A binder that covers the face of a β-sheet must bury its nonpolar side chains without stranding the charged groups among them. This site on a SnoaL-like domain-containing protein from Actinomycetota posed that problem, with valine, leucine and aromatic residues lying beside arginines and acidic residues.

Target sequence: MDEQRLRAWVAAYERAWRTPGTEVLGELFTADATYRQTPYREPVRGLPAIARMWEAERAGPDEVFRMTGEPVALDGDTAVVRVEVSYGEPVRQEYRDLWVIRFAGDGRCRAFEEWPFWPEKSHRPD

Starting minibinder: SAEYERMRRAVNEVLAVLRRIQRKRGARMEEIEGDAEFEGEYRKLRRGYDELQEYIDLFEAML

Computed backbone of the complex, before any changes:
């Protein structure tokens, strides 16, 4: 895995989130991949379970969001990416997410783990 | 509890990744420090080293 391929995978993740349905997930994740949304619970395992989680997390076809991803670290098959997400126009919600991604030899993710961080205080008008 | 044990395990796993990469950056920095040919690489490594330290501190505080 190199930085160019990592950036392509992150872009593909964003496209998958914007794409109705879950058929594209097989291009991002291995069949038995794990997806950890929180360190307090067991990860979701396997594409069918990841697809159910994916649908449950999306707000719908009218969801407005922006996403950027910057590689923080890459070592072998393991990547760390800083992701910033904002929702709404004008922006109503935003957060910073840290992804820890472990890749399979074919470039699909075999283990995905996210650590969301919300800003301390609102930058919204009072 | 089982959920806190899972959280601590996950934190330690992330720390292991971050620390491993930071050590590699530090070793390369030592190798090229003071070499004008690699000054640009050194500065990029230094920024990356410092950024990793911020995340390491953040995750260590969760333990």
């Amino acid at each position: 895995m190199d930085e160019q391929r990592l950036r392509a995978w992150v872009a593909a993740y964003e496209r998958a989130w914007r794409t109705p349905g879950t058929e594209v997930l097989g291009e991002l994740f291995t069949a038995d991949a794990t997806y950890r949304q929180t360190p307090y619970r067991e990860p979701v395992r396997g594409l069918p379970a990841i697809a159910r989680m994916w649908e449950a997390e999306r707000a719908g076809p009218d969801e407005v969001f922006r996403m950027t991803g910057e590689p923080v670290a890459l070592d072998g098959d393991t990547a760390v990416v800083r992701v910033e997400v904002s929702y709404g126009e004008p922006v109503r919600q935003e957060y910073r997410d840290l992804w820890v991604i472990r890749f399979a030899g074919d470039g699909r993710c075999r283990a995905f783990e996210e650590w969301p961080f919300w800003p301390e205080k609102s930058h919204r008008p009072d | 509890s089982a959920e806190y044990e899972r959280m601590r395990r996950a934190v330690n796993e992330v720390l292991a990744v971050l620390r491993r990469i930071q050590r590699k950056r530090g070793a390369r920095m030592e190798e090229i420090e003071g070499d004008a040919e690699f000054e640009g690489e050194y500065r990029k490594l230094r920024r990356g080293y410092d950024e990793l330290q911020e995340y390491i501190d953040l995750f260590e505080a969760m333990l």

Nothing here was measured: the structures were predicted, and the effect of each substitution was inferred from a model's assessment of the interface.

The starting binder laid two helices across the sheet. Helix 1 ran from the target loop around Tyr40, past target Trp115 and Val80, to target Asp75. Helix 2 covered target Val72, Leu98 and Phe117. Each step was made on the running best, initially this design.

## Step 1: M62I

Computed binding went down with M62I. Binder Met62, at the end of helix 2, had rested against target Trp115. Isoleucine is shorter and less flexible and may have reached the ring poorly, although the variant could not be placed reliably.

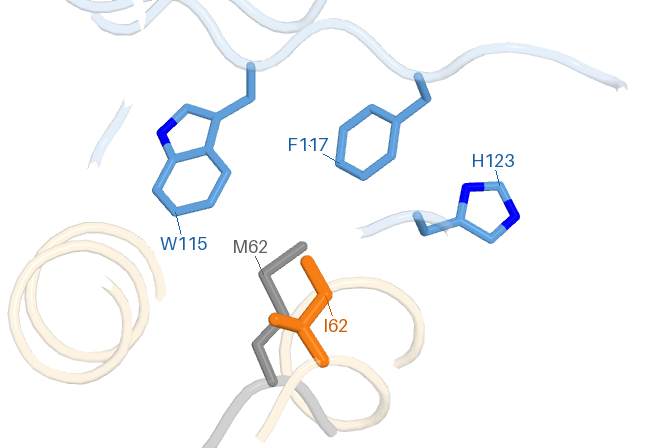
M62I is shown with target Trp115, Phe117 and His123, with the old side chain in gray, the new one in orange and target residues in blue. Dashes in these pictures mark polar contacts in a single prediction; the text follows the consensus of the predictions, so the two can differ.

## Step 2: L58V

L58V left predicted binding about the same and was not kept. Both leucine and valine at this helix 2 position touched target Phe117, suggesting that a smaller nonpolar group could serve that contact.

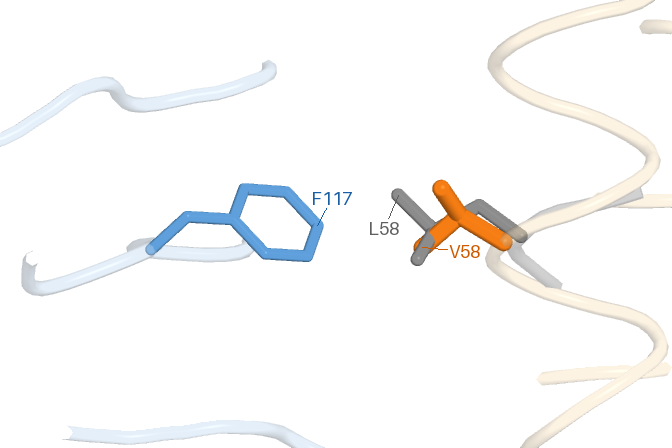
L58V is shown beside target Phe117.

## Step 3: K24H

The calculation disfavored K24H. Binder Lys24, late in helix 1, had formed a salt bridge with target Asp75. Histidine is shorter and mostly neutral, so it probably could not replace that pairing, but its own contacts were uncertain.

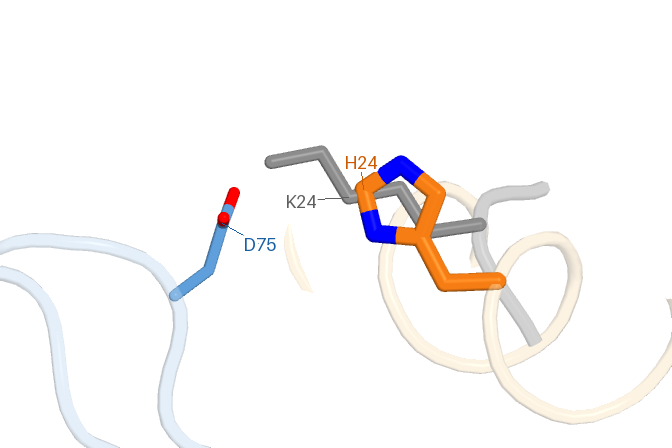
K24H is shown beside target Asp75.

## Step 4: L18W

L18W was predicted to weaken binding greatly. Binder Leu18 in helix 1 had sat against target Val80. No dependable arrangement emerged for the variant, perhaps because the bulky indole could not fit between helix and sheet.

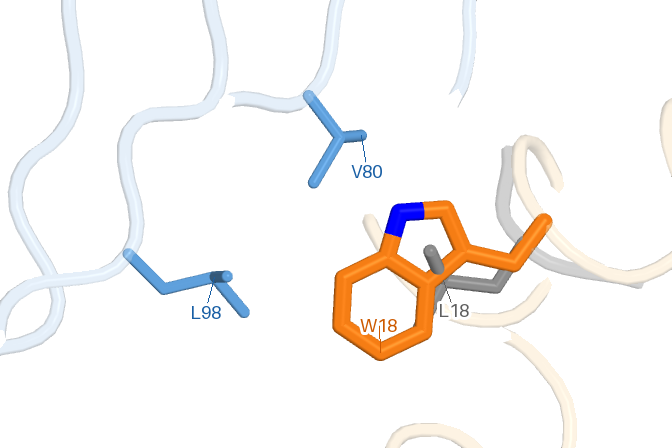
L18W appears with target Val80 and Leu98.

## Step 5: Y55N+L58M

The predicted effect of Y55N+L58M was strongly negative. In helix 2, binder Tyr55 had covered target Val72 and Leu98, while binder Leu58 met target Phe117. A small polar asparagine would plausibly cover that nonpolar surface poorly. However, the complex was uncertain, and neither substitution was tested alone.

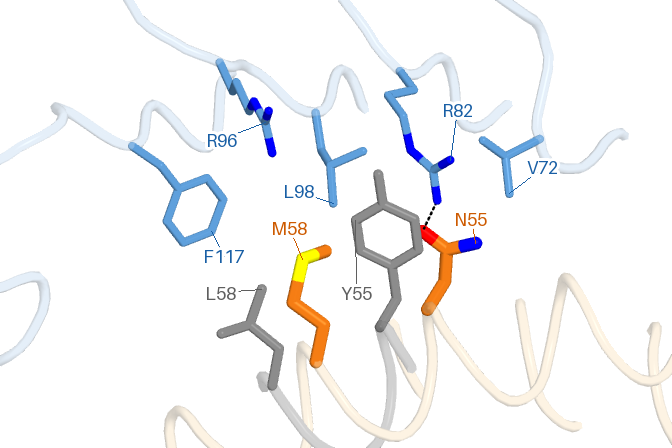
Y55N+L58M is shown with target Val72, Arg82, Arg96, Leu98 and Phe117.

## Step 6: V11I

With V11I, computed binding fell. Binder Val11 in helix 1 had lain against target Trp115. Isoleucine adds only one carbon, which hints at a snug fit, though the model gave no trustworthy geometry to confirm crowding.

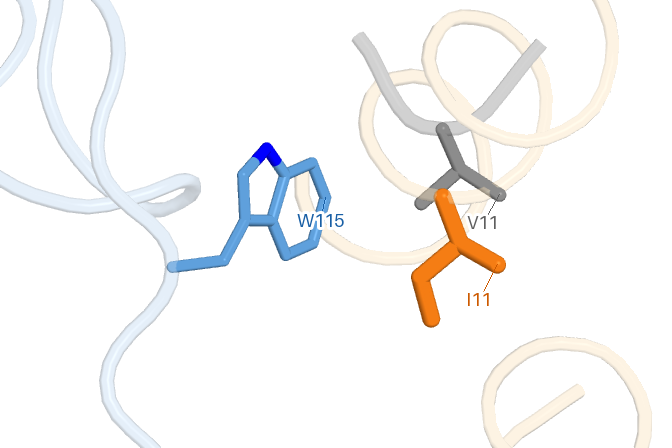
V11I appears next to target Trp115.

## Step 7: R6Y+L58F

R6Y+L58F made little difference to predicted binding and was set aside. Binder Arg6 in helix 1 had hydrogen-bonded to the backbone of target Tyr40 and paired with target Glu42. Tyrosine instead lay along the target loop from Tyr40 to Glu42. Binder Phe58 kept the contact with target Phe117 and added target His123, while binder Val14 lost target Val100. Either both substitutions were tolerated or their effects cancelled.

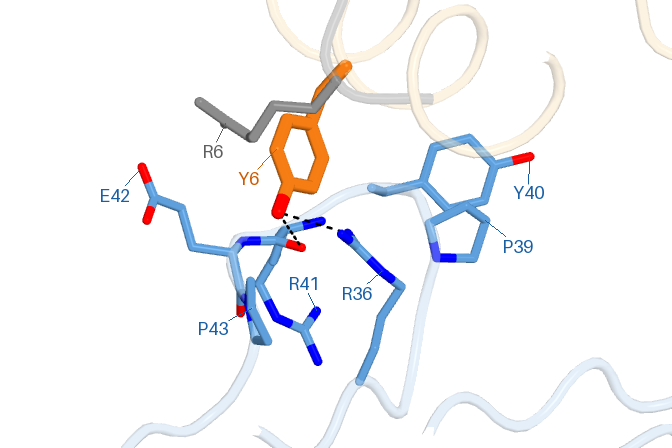
R6Y is shown with nearby target residues, including Tyr40, Arg41 and Glu42.

## Step 8: K24R

K24R was predicted to weaken binding. Arginine retained the positive charge that binder Lys24 had offered target Asp75, yet the variant found no clear placement. Together with the histidine result, this suggested that lysine's reach and shape mattered, and that charge alone was insufficient.

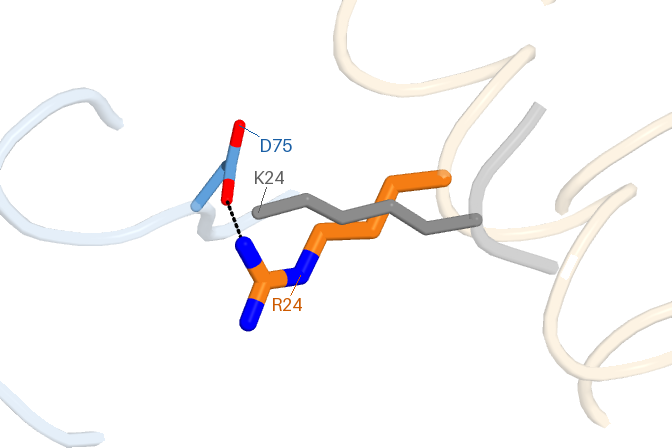
K24R appears with target Asp75.

## Step 9: I21R

Computed binding dropped with I21R. Binder Ile21 in helix 1 had touched target Ala73 and Asp75. Arginine might seem a natural partner for the aspartate, but no reliable structure supported such a pair. The position may suit a compact nonpolar group, which costs less to remove from water.

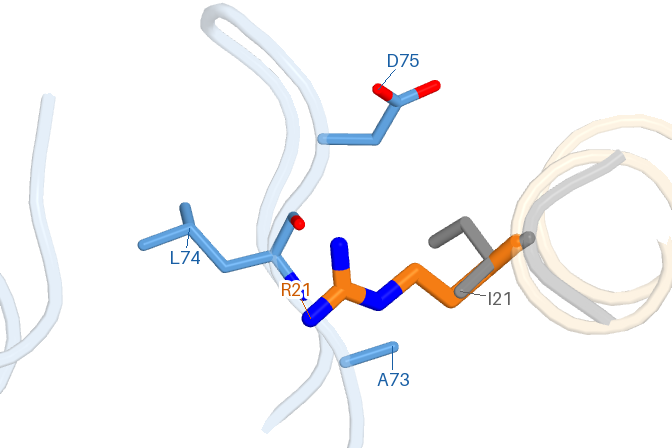
I21R is overlaid on the earlier design's pose, beside target Ala73, Leu74 and Asp75.

## Step 10: A10M+F59V

A10M+F59V was disfavored by the calculation. Binder Ala10 in helix 1 and Phe59 in helix 2 had both met target Trp115, with the phenylalanine also touching target Leu98. Enlarging one and shrinking the other may have spoiled the fit around the tryptophan. The new contacts were unresolved, and the two effects could not be separated.

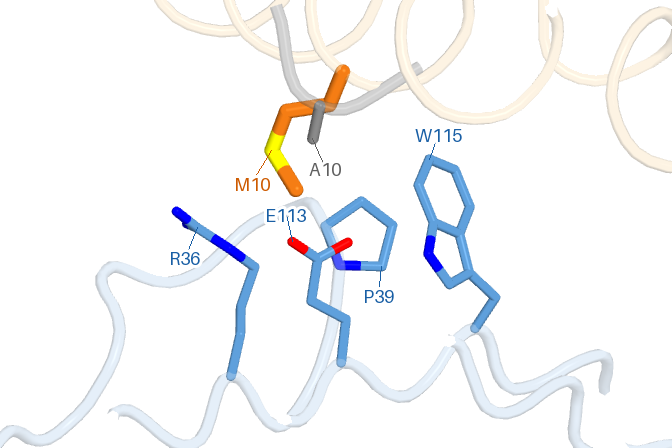
A10M is shown among target Arg36, Pro39, Glu113 and Trp115.

## Step 11: A10I

A10I had a negative predicted effect, leaving the starting design as the running best. It put a branched side chain where the methyl of binder Ala10 had met target Trp115. Although the resulting placement was doubtful, limited room would be consistent with both this result and the methionine variant.

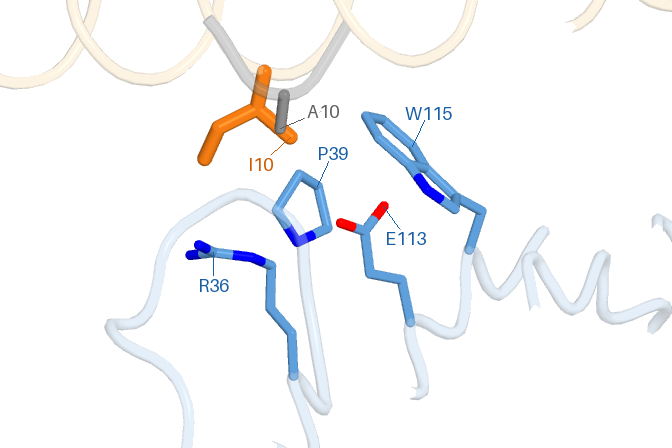
A10I is shown among target Arg36, Pro39, Glu113 and Trp115.

## Step 12: R25F

Computed binding rose sharply with R25F, which became the running best. Binder Arg25, at the end of helix 1, had hydrogen-bonded to the backbone of target Val72. Phenylalanine instead lay against target Ala73, whose small side chain plausibly offered a nonpolar seat for a ring.

Other contacts shifted too. Binder Leu52 reached target Val72 and Ala73, and binder Lys44 formed a salt bridge with target Glu3. Binder Val14, Val17 and Tyr55 lost touch with target Val100, Thr78 and Val72, respectively. The gain may therefore have involved a resettling of both helices.

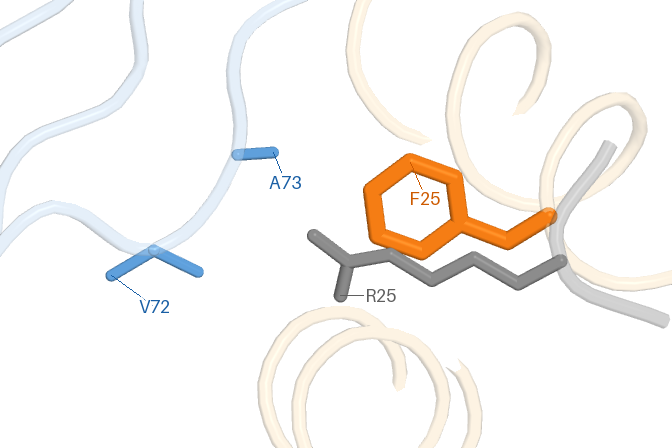
R25F appears beside target Val72 and Ala73.

## Step 13: F59L

F59L was predicted to strengthen binding and was carried forward with R25F. Binder Phe59 had touched target Leu98, Trp115 and Phe117, whereas leucine touched only Trp115. Binder Met62 also regained contact with that tryptophan. The smaller side chain may have let the end of helix 2 settle more comfortably, despite reaching less of the target itself.

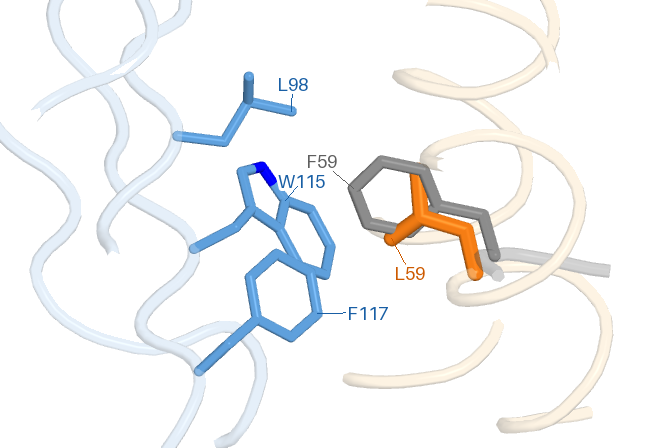
F59L is shown with target Leu98, Trp115 and Phe117.

## Step 14: E51T+Y55F

The calculation favored E51T+Y55F, and both substitutions joined the running best. In helix 2, binder Thr51 stayed against target Val72 and Arg82 but gave up the glutamate's salt bridge to that arginine, which now paired with binder Glu54. Binder Phe55 retained the tyrosine's contacts with target Leu98 and Phe117 and added target Arg82 and Arg96. Binder Met62 also reached target Phe117.

Removing the hydroxyl may have eased burial of the ring, while the neighboring glutamate kept the arginine's charge satisfied. Neither substitution could be credited alone.

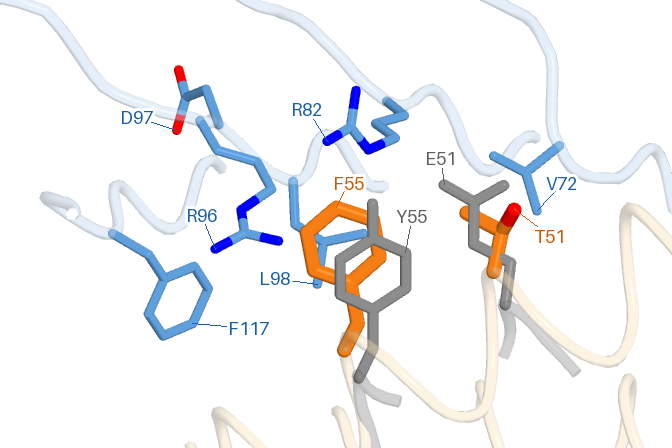
E51T+Y55F is shown with target residues including Val72, Arg82, Arg96, Leu98 and Phe117.

## Step 15: L59F

L59F sent computed binding steeply down, so leucine stayed. Binder Leu59 had by now been touching target Trp115 and Phe117. Phenylalanine added target Leu98, and binder Ile21 gained target Ala73. However, binder Glu54 lost its salt bridges to target Arg82 and Arg96, and binder Phe55 lost target Arg96. The larger ring probably shifted helix 2 away from those arginines. Leucine had now been preferred in two different backgrounds.

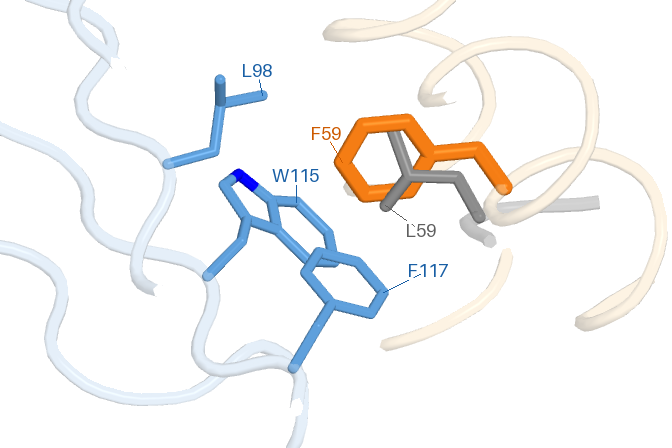
L59F is shown with target Leu98, Trp115 and Phe117.

## Step 16: G48L+L58V

G48L+L58V was strongly disfavored by the calculation. Binder Gly48 in helix 2 had only grazed target Val72, and leucine made fuller contact. Binder Val58 still met target Phe117, and binder Ile21 gained target Ala73. Yet binder Leu59 and Met62 lost target Phe117, and binder Phe55 lost target Arg96.

Since L58V alone had been neutral, bulk at position 48 may have levered the helix outward. That inference is tentative, because the earlier test used a different background.

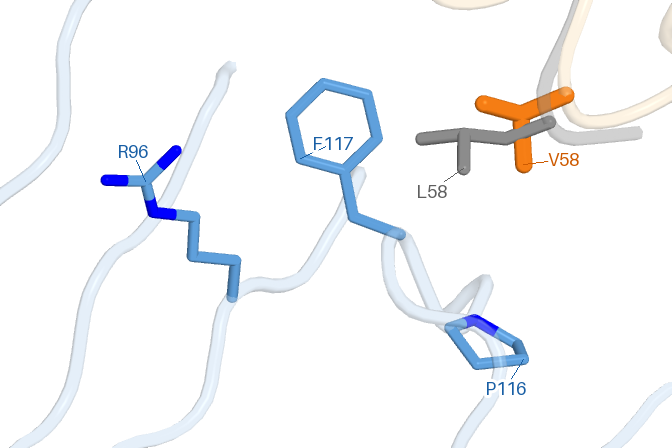
L58V appears with target Arg96, Pro116 and Phe117.

## Step 17: I21H

I21H was predicted to weaken binding severely and was not kept. Binder Ile21 had rested against target Asp75, while the variant's position on the target was unclear. As with arginine, a more polar, differently shaped side chain seemed a poor replacement for isoleucine.

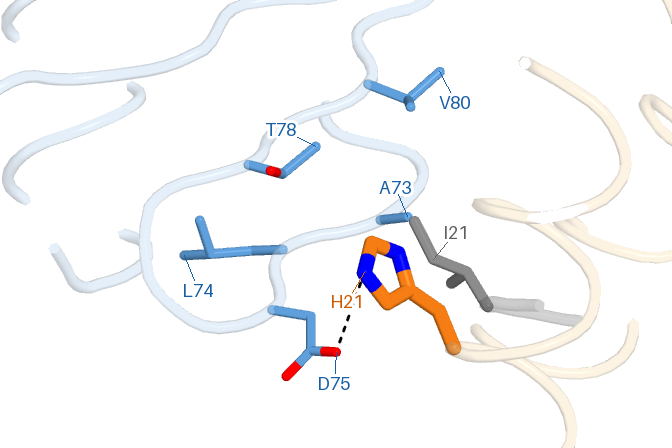
I21H is shown with target Ala73, Leu74, Asp75, Thr78 and Val80.

## What the target wants from a binder

The best design overall came from step 14 and carried R25F+E51T+Y55F+F59L. Its computed binding was far above that of the start, and its interface was predicted with confidence.

Final sequence: SAEYERMRRAVNEVLAVLRRIQRKFGARMEEIEGDAEFEGEYRKLRRGYDTLQEFIDLLEAML

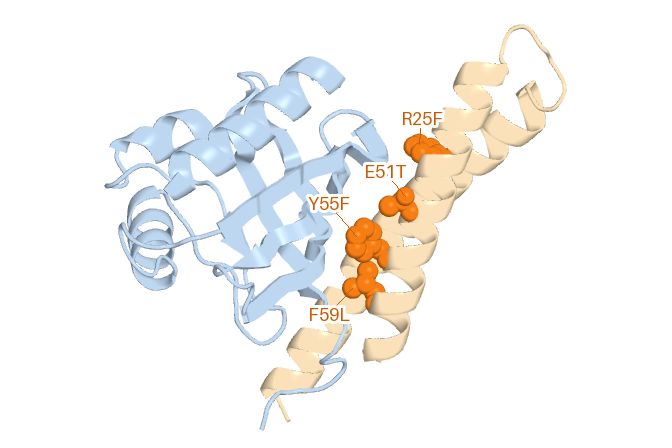
The final complex shows the target in pale blue and the binder in pale orange, with side chains that differ from the start as orange spheres.

Along helix 1, the predictions favor a close nonpolar fit: binder Ala10, Val11 and Val14 against target Trp115, and binder Leu18 against target Val80. Farther along, they favor binder Ile21 and Lys24 beside target Asp75, and above all binder Phe25 on target Ala73. Binder Met7 on the target loop and Arg20 at target Asp75 also formed part of the modelled interface but, like Val14, were never varied.

Along helix 2, they favor binder Leu59 and Met62 over target Trp115 and Phe117. They also favor binder Thr51 together with Phe55, the ring covering target Leu98 while binder Glu54 pairs with target Arg82 and Arg96. Binder positions 6 and 58 appeared more tolerant.

The calculations argue against added bulk at binder positions 10, 11 and 18, phenylalanine at 59, isoleucine at 62, and histidine or arginine at 21 or 24. Leucine at 48 and asparagine at 55 are also suspect, though each was tried only alongside another substitution. Overall, the predictions favor side chains that fit the sheet while leaving their neighbors' contacts within reach.